# Designing a minibinder against phosphoglycolate phosphatase

The target was phosphoglycolate phosphatase from Pseudomonadota, an enzyme that hydrolyzes 2-phosphoglycolate to glycolate and phosphate. The binding site was a largely helical surface on which small and hydrophobic side chains lay among charged ones. The structures and binding effects described here are model predictions, and none is an experimental finding.

Target sequence: MLHGIRGVIIDLDGTMLHTAQDLHIAINRMRAGLGLAPLDLDTAISFVGKGAENLVRKTIGVDFSDSEVEQRFAEAMALFEQHYFDVNGEFATAYPGVHEGLQEMQAKGLRLACVTNKPIAFTLPLLKKTGLHDYFEIIYGGDSFAKKKPDPMQLLQVCADFELAPAQIVAIGDSINDSQAARAAGCKVLAVPYGYNHGQAIQDVDSDGIVSSLLEAAHLISS

Starting sequence of the 83-residue binder: MYEFKHLKTPEEVRKKIAEFKAELATLEAEQRALKYIRENYKGDPNININEVPSQFTLVFRQIGYVQFVIGELQEKLAKLEAQ

Predicted complex (target, then binder):
């Protein structure tokens, strides 16, 4: 049980929404535009969570040398974002317990923010299309500030915006990026095991607990 | 971040929509200019071609953001006018 909590910061990809299929389609359309063979799902998804620039670099770096990656990066980035804009939200689905968990958190009077390394221009319509947008007072994308997770900047900004001390906030995420950002900010952190952690077990990530769903997280949080 | 709770009247919302539509038009003109430069670059030393790809990405993202905000404001306007 986490006591004294007034606010919750929640990650998007792999925490609230299963977005792997949308991303996989966009990556392979980008790769086709570059004359590259498709990547399998597991390879493509192993690079998710560190921002769009990293995703593009890593998914073309499977075939290109470091020099070729940099030469082609801008072309690849434009292709990826155009294709991702087209498919964003088409196959994404909420994990079990997401809506129920968010509703319980609101009923408890907890203030809710979404902080994701996904660029804000993709984050907002995705949250709207999937019915998650209106739960959140604050939504920050990976490009909303100068630094993104695992840097604590965006979490600290949420603390300031909510006028809450970091110790009054719990972050919920699916990867080491969320844990590291929360620890650096002085927030509590809960981890979900079902998301994307770069091919590593979530049990090896420092957290204040592992929860099977956002509904379970909501049961553990009290003010 | 967009915050529109302080907009109380249809007139305030319409003014904000017009502001974002003007911004959108500017961004779309910039996008067209960047596409033209990319497609027609022939080594002109007065063009910093190395900045064009990153600027294209930033403009594309900003257009998406502004389009989303306009949509949200239009929904708010429709609700206010239905009252």
């Amino acid at each position: 049980m986490l006591h004294g909590i007034r606010g919750v910061i929640i990650d998007l990809d792999g925490t609230m929404l299963h977005t792997a299929q949308d991303l996989h389609i966009a990556i392979n359309r980008m790769r086709a535009g570059l004359g590259l063979a498709p990547l399998d799902l597991d390879t493509a998804i192993s690079f998710v969570g560190k921002g769009a620039e990293n995703l593009v670099r890593k998914t073309i770096g499977v075939d290109f040398s470091d020099s070729e990656v940099e030469q082609r990066f801008a072309e690849a980035m434009a292709l990826f974002e155009q294709h991702y804009f087209d498919v964003n939200g088409e196959f994404a689905t909420a994990y079990p317990g997401v809506h129920e968990g968010l509703q319980e958190m609101q009923a408890k009077g907890l203030r809710l923010a979404c902080v994701t390394n996904k660029p804000i221009a993709f984050t907002l319509p995705l949250l709207k299309k999937t019915g998650l947008h209106d739960y959140f007072e604050i939504i920050y994308g990976g490009d909303s500030f100068a630094k993104k997770k695992p840097d604590p900047m965006q979490l600290l900004q949420v603390c300031a915006d909510f006028e809450l001390a970091p110790a009054q906030i719990v972050a919920i995420g699916d990867s080491i990026n969320d844990s590291q950002a929360a620890r650096a900010a002085g927030c509590k952190v809960l981890a979900v095991p079902y998301g994307y952690n770069h091919g590593q077990a979530i049990q090896d990530v420092d957290s204040d607990g592992i929860v099977s769903s956002l509904l379970e997280a909501a049961h553990l949080i009290s003010s | 971040m967009y915050e529109f709770k302080h907009l109380k009247t249809p007139e305030e919302v319409r003014k904000k929509i017009a502001e974002f539509k003007a911004e959108l038009a500017t961004l779309e003109a910039e996008q067209r200019a960047l596409k033209y430069i990319r497609e027609n670059y022939k080594g002109d030393p007065n063009i910093n071609i190395n900045e064009v790809p990153s600027q294209f990405t930033l403009v594309f993202r900003q257009i998406g953001y502004v389009q989303f905000v306009i949509g949200e404001l239009q929904e708010k306007l429709a609700k206010l006018e239905a009252q």

The binder met the site mainly through its second helix. Pro53 and Thr57 lay against the target's Ala74 and Met77, Phe60 and Arg61 faced the region around the target's Glu81, and Tyr65, Phe68, Glu72 and Glu75 continued the interface toward the target's Leu124 and Lys128. Tyr2 reached in from the binder's N-terminal loop. Each mutant was made from the current lead, the best design up to that point, and compared with it.

## The periphery and the early turns of the second helix

Gly43Asp appeared to have no effect on predicted binding to the target. Position 43 lay in a binder loop, where neither glycine nor aspartate made a lasting contact with the target. The added charge had no evident partner, and the starting design remained the lead.

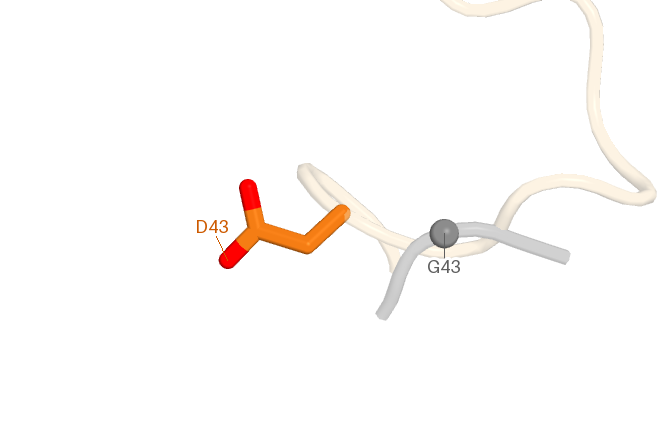
Gly43Asp, with the old binder laid onto the new pose and no target residue near enough to draw; close-ups show the old side chain in gray, the new one in orange and target residues in blue. In every panel, a dashed line is a polar contact in that particular model; the text counts only contacts that most of the models share.

The modelled interface after Pro53Tyr was plausibly far more stable. Proline had touched only the target's Ala74, whereas tyrosine covered both Ala74 and Glu75. The binder's Asn50 also came to rest on Ala74 and formed a hydrogen bond to the backbone of the target's Gln71. Alanine leaves room for a flat ring to lie close against a helix, which may explain the gain; removing proline, which lacks a backbone NH, may also have helped the binder's own helix. This mutant became the current lead.

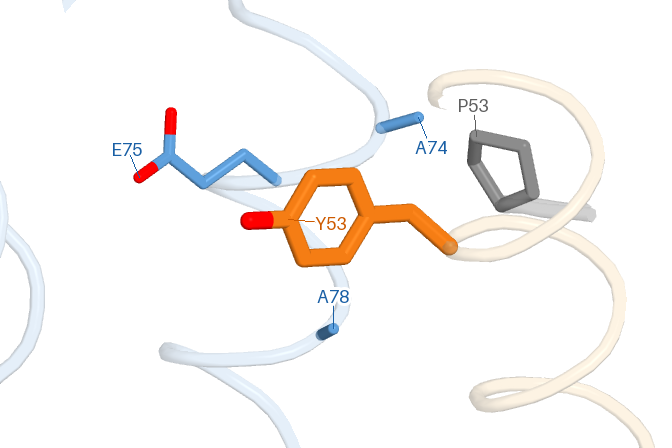
Pro53Tyr beside the target's Ala74, Glu75 and Ala78.

Predicted binding after Glu12Gln remained comparable. The mutation removed a negative charge from the binder's first helix, but neither side chain engaged the target in any consistent way. It was not carried forward.

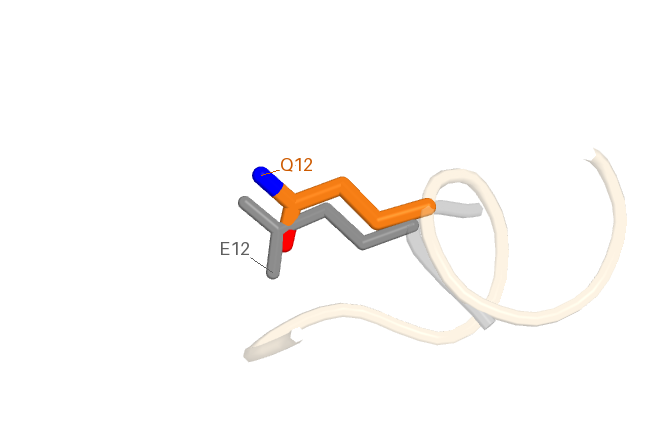
Pro53Tyr's successor in the series, Glu12Gln, with no target residue close enough to be drawn.

## The center of the interface and the N-terminal loop

After Phe60Leu, the predicted affinity for the target was higher. Leucine lay against the same target residues as phenylalanine had: Glu81, Gln82 and Phe85. The new contacts arose elsewhere, as the binder's Thr57 formed a hydrogen bond to the backbone of the target's Ala78 and Tyr2 settled against the target's His133. The smaller hydrophobic side chain may have let the helices fit together more closely. The current lead now carried both Pro53Tyr and Phe60Leu.

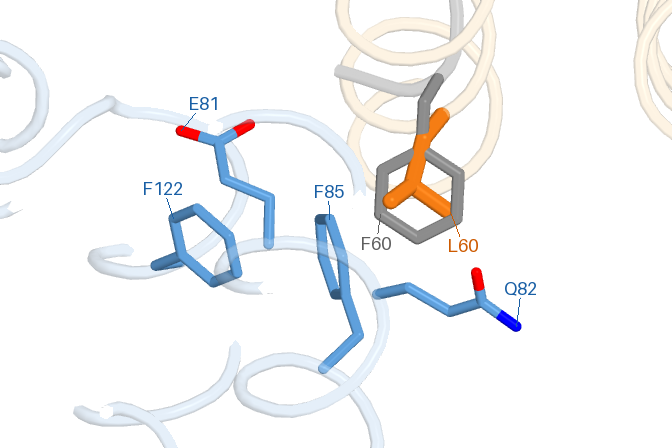
Phe60Leu with the target's Glu81, Gln82, Phe85 and Phe122.

Tyr2Lys appeared to leave computed binding essentially unchanged. Tyrosine had rested on the target's Leu124 and His133 and was hydrogen-bonded to the histidine. Lysine gave up these interactions and lay against the target's Glu137 instead. Either the new contact compensated or this end of the binder contributed little. The lead kept Tyr2.

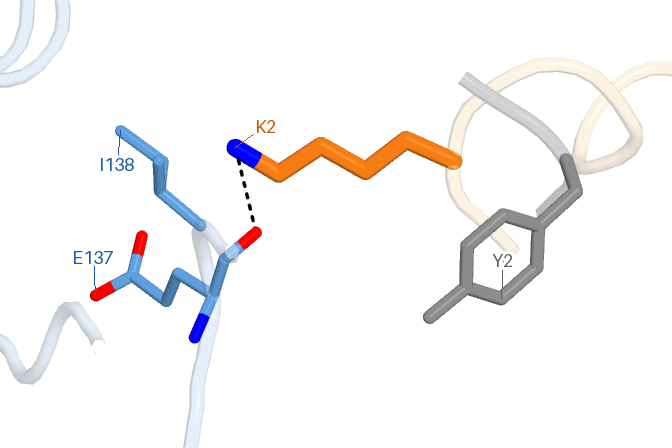
Tyr2Lys near the target's Glu137 and Ile138, with the old binder laid onto the new pose.

The modelled interface after Thr57Asp was plausibly much less stable. Threonine had supplied the hydrogen bond to the backbone of the target's Ala78, and with aspartate the binder could not be placed reliably, so its contacts were uncertain. A carboxylate cannot donate a hydrogen bond as a hydroxyl does, and it would probably be unwelcome near the target's Glu81. Thr57 was retained.

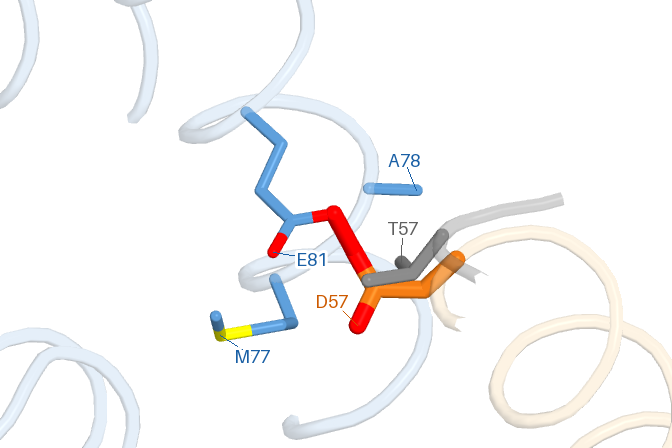
Thr57Asp with the target's Met77, Ala78 and Glu81.

Computed binding after Gly64Asn stayed at about the same level. Glycine in the second helix had only grazed the target's Phe85. Asparagine made fuller contact with that ring, as did the binder's Arg61. There was evidently room for a side chain, but a polar amide may gain little from lying against a hydrophobic surface. The mutation was not kept.

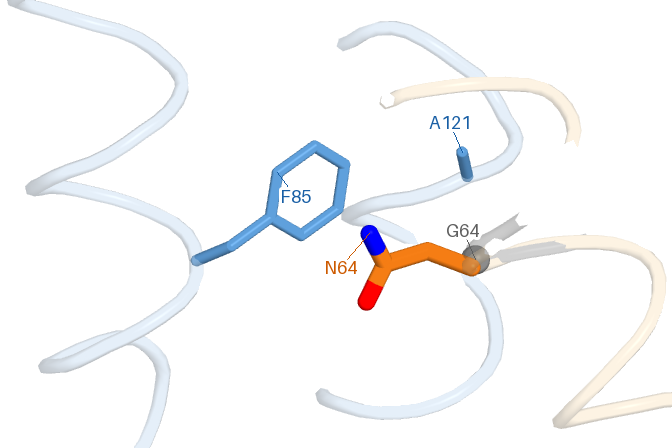
Gly64Asn with the target's Phe85 and Ala121.

## The helical face formed by positions 53, 57 and 61

After Tyr53Arg, the predicted affinity was much lower. In the current lead, tyrosine spanned the target's Ala74, Glu75 and Ala78. Arginine reached only Ala74 and Glu75, with no salt bridge to the glutamate, and the hydrogen bond from the binder's Thr57 disappeared. A long, flexible, charged side chain seemed a poor substitute for a ring on this alanine-rich surface. Tyr53 stayed.

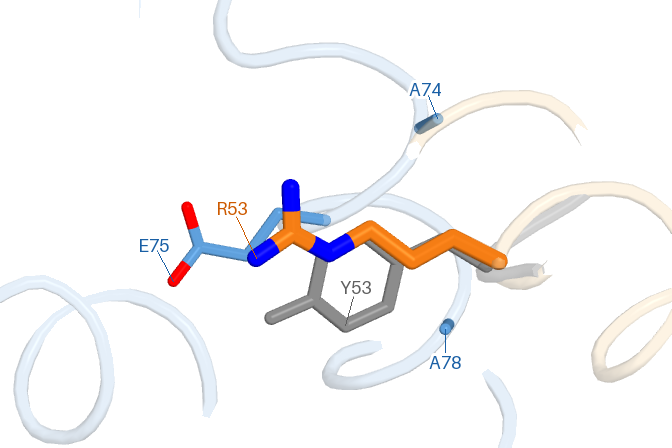
Tyr53Arg against the target's Ala74, Glu75 and Ala78.

Thr57Leu appeared to impair predicted binding. Leucine made contact with the target's Met77 and Glu81 but could not form the hydrogen bond to Ala78, and the binder's Arg61 no longer lay against Glu81. Taken with the aspartate mutant, this suggested that the position suited a small, uncharged hydrogen-bond donor better than either charge or hydrophobic bulk. The lead was unchanged.

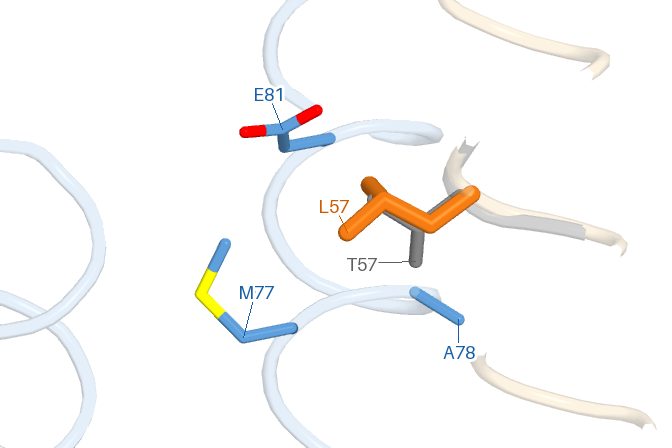
Thr57Leu with the target's Met77, Ala78 and Glu81.

The computed interface after Arg61Met was plausibly far less stable. Arginine had formed salt bridges with the target's Glu53, Glu81 and Asp143 while lying against Glu81 and Pro119. Methionine kept the packing and extended it to the target's Phe85, Ala121 and Phe122, and the binder's Met1 picked up the target's Glu137. However, the salt bridges were gone, along with the Thr57 hydrogen bond and the packing of Tyr2 on the target's His133. Wider nonpolar contact apparently could not make up for leaving an acidic cluster without its positive partner, and Arg61 was kept.

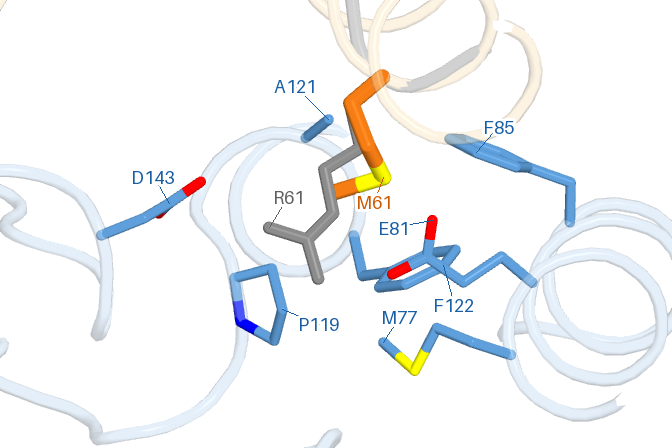
Arg61Met among the target's Met77, Glu81, Phe85, Pro119, Ala121, Phe122 and Asp143.

Predicted binding after Tyr53His remained comparable. The smaller ring still covered the target's Ala74 and Glu75, although it missed Ala78, and the binder's Tyr2 lost its contacts with the target's Leu124 and His133. Because arginine had also missed Ala78, that loss alone could not account for its poor result; an aromatic ring seemed the more important feature. The lead kept tyrosine.

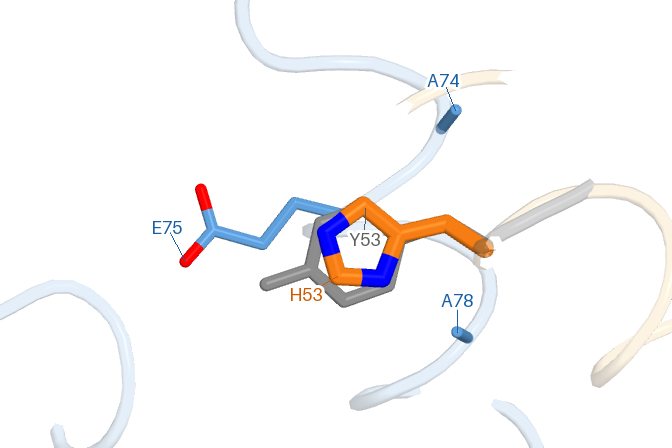
Tyr53His against the target's Ala74, Glu75 and Ala78.

After Tyr53Phe, the expected affinity was about the same. Phenylalanine reproduced the contacts of tyrosine with the target's Ala74, Glu75 and Ala78. Since the two side chains differ only by a hydroxyl group, that group probably contributed little. This mutant did not displace the lead.

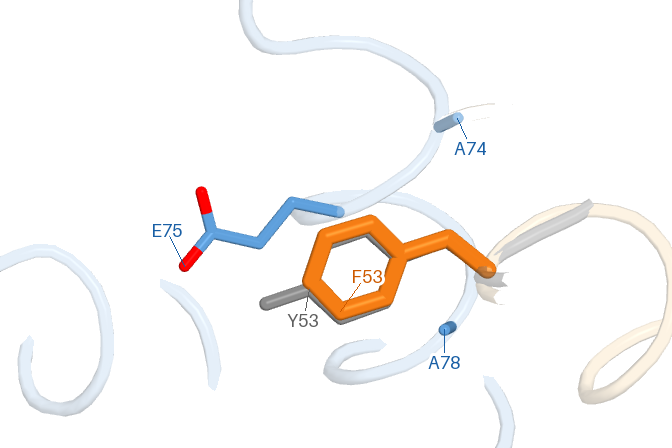
Tyr53Phe against the target's Ala74, Glu75 and Ala78.

## Charged and aromatic contacts along the second helix

Glu75Trp in the binder appeared to impair predicted binding severely. The glutamate had formed a salt bridge with the target's Lys128, as had the binder's Glu72. The tryptophan mutant gave no dependable binding geometry, so lost charge pairing could not be distinguished from crowding by the large indole ring. Glu75 was retained.

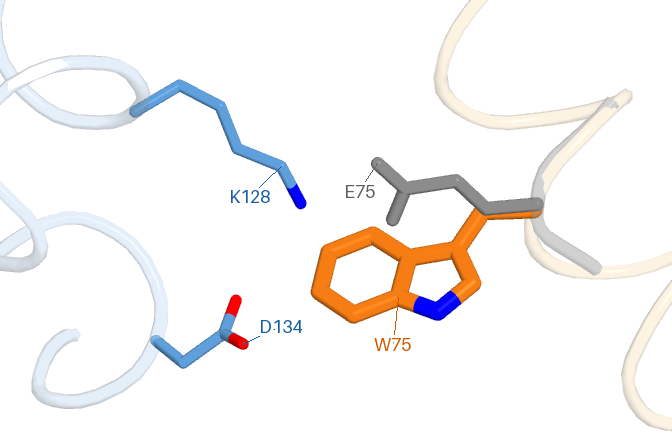
Glu75Trp near the target's Lys128 and Asp134, with the mutant laid onto the earlier design's pose.

The modelled interface after Arg61Ile was plausibly much less stable. Isoleucine lay against the target's Glu81, Ala121 and Phe122, but it lost the contact with Pro119 and the salt bridges to Glu53, Glu81 and Asp143. Both a flexible and a branched hydrophobic residue had now fared badly here, which pointed to the missing positive charge as the shared cause. The lead kept arginine.

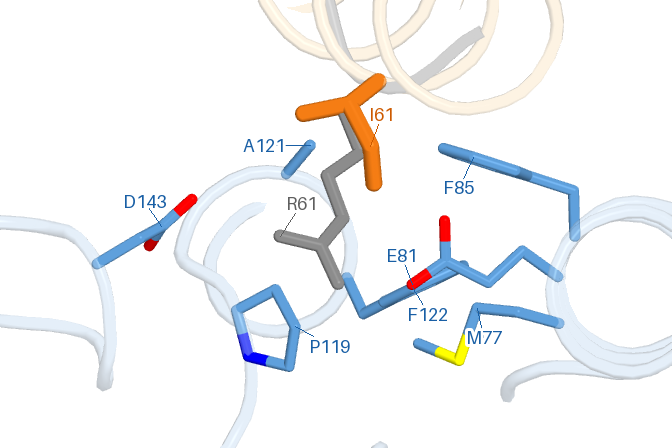
Arg61Ile among the target's Met77, Glu81, Phe85, Pro119, Ala121, Phe122 and Asp143.

Predicted binding after Phe68Met deteriorated sharply. The phenylalanine ring had rested on the target's Leu124, Pro125, Lys128 and His133. With methionine, the binder's position on the target was too uncertain for contacts to be assigned. The patch may have required a broad, rigid ring that a slender hydrophobic chain could not replace. The mutation was discarded.

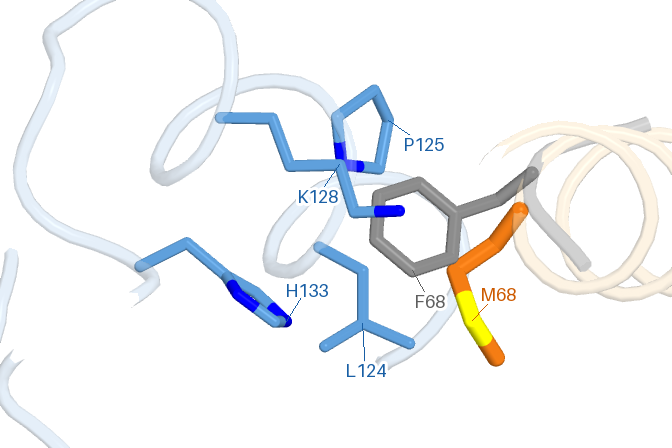
Phe68Met with the target's Leu124, Pro125, Lys128 and His133.

## The complete interface

The best design overall carried Pro53Tyr and Phe60Leu. It was predicted to bind far better than the starting design, and its interface was modelled with confidence.

Final binder sequence: MYEFKHLKTPEEVRKKIAEFKAELATLEAEQRALKYIRENYKGDPNININEVYSQFTLVLRQIGYVQFVIGELQEKLAKLEAQ

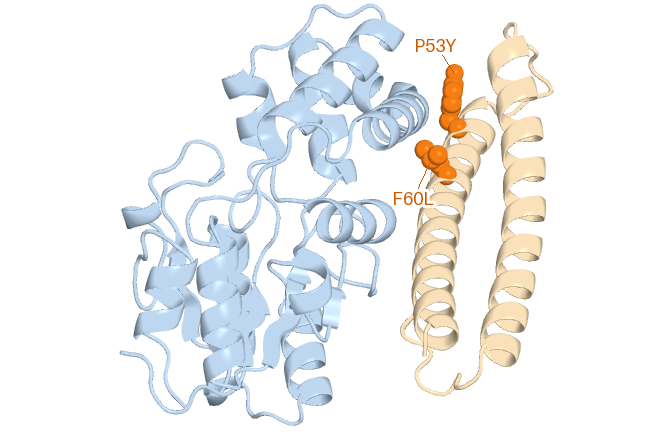
The final complex, with the target in pale blue, the binder in pale orange and the side chains that differ from the start as orange spheres.

The predictions favored a helix that matched each patch of this target in turn. Binder position 53 called for an aromatic ring over the target's Ala74 and Glu75, with tyrosine, phenylalanine and histidine performing alike. Position 57 favored threonine, hydrogen-bonded to the backbone of the target's Ala78, and position 60 favored leucine over phenylalanine beside the target's Glu81, Gln82 and Phe85. Arg61 supplied positive charge to the target's Glu53, Glu81 and Asp143, Phe68 covered the patch around the target's Leu124 and Pro125, and Glu75 paired with the target's Lys128, accompanied by the untested Glu72.

The substitutions tried at binder positions 2, 12, 43 and 64 made little predicted difference. The models argued against proline or arginine at 53, aspartate or leucine at 57, hydrophobic replacements at 61, methionine at 68 and tryptophan at 75. In particular, they disfavored giving up a salt bridge or hydrogen bond at the center of the interface in exchange for more nonpolar contact.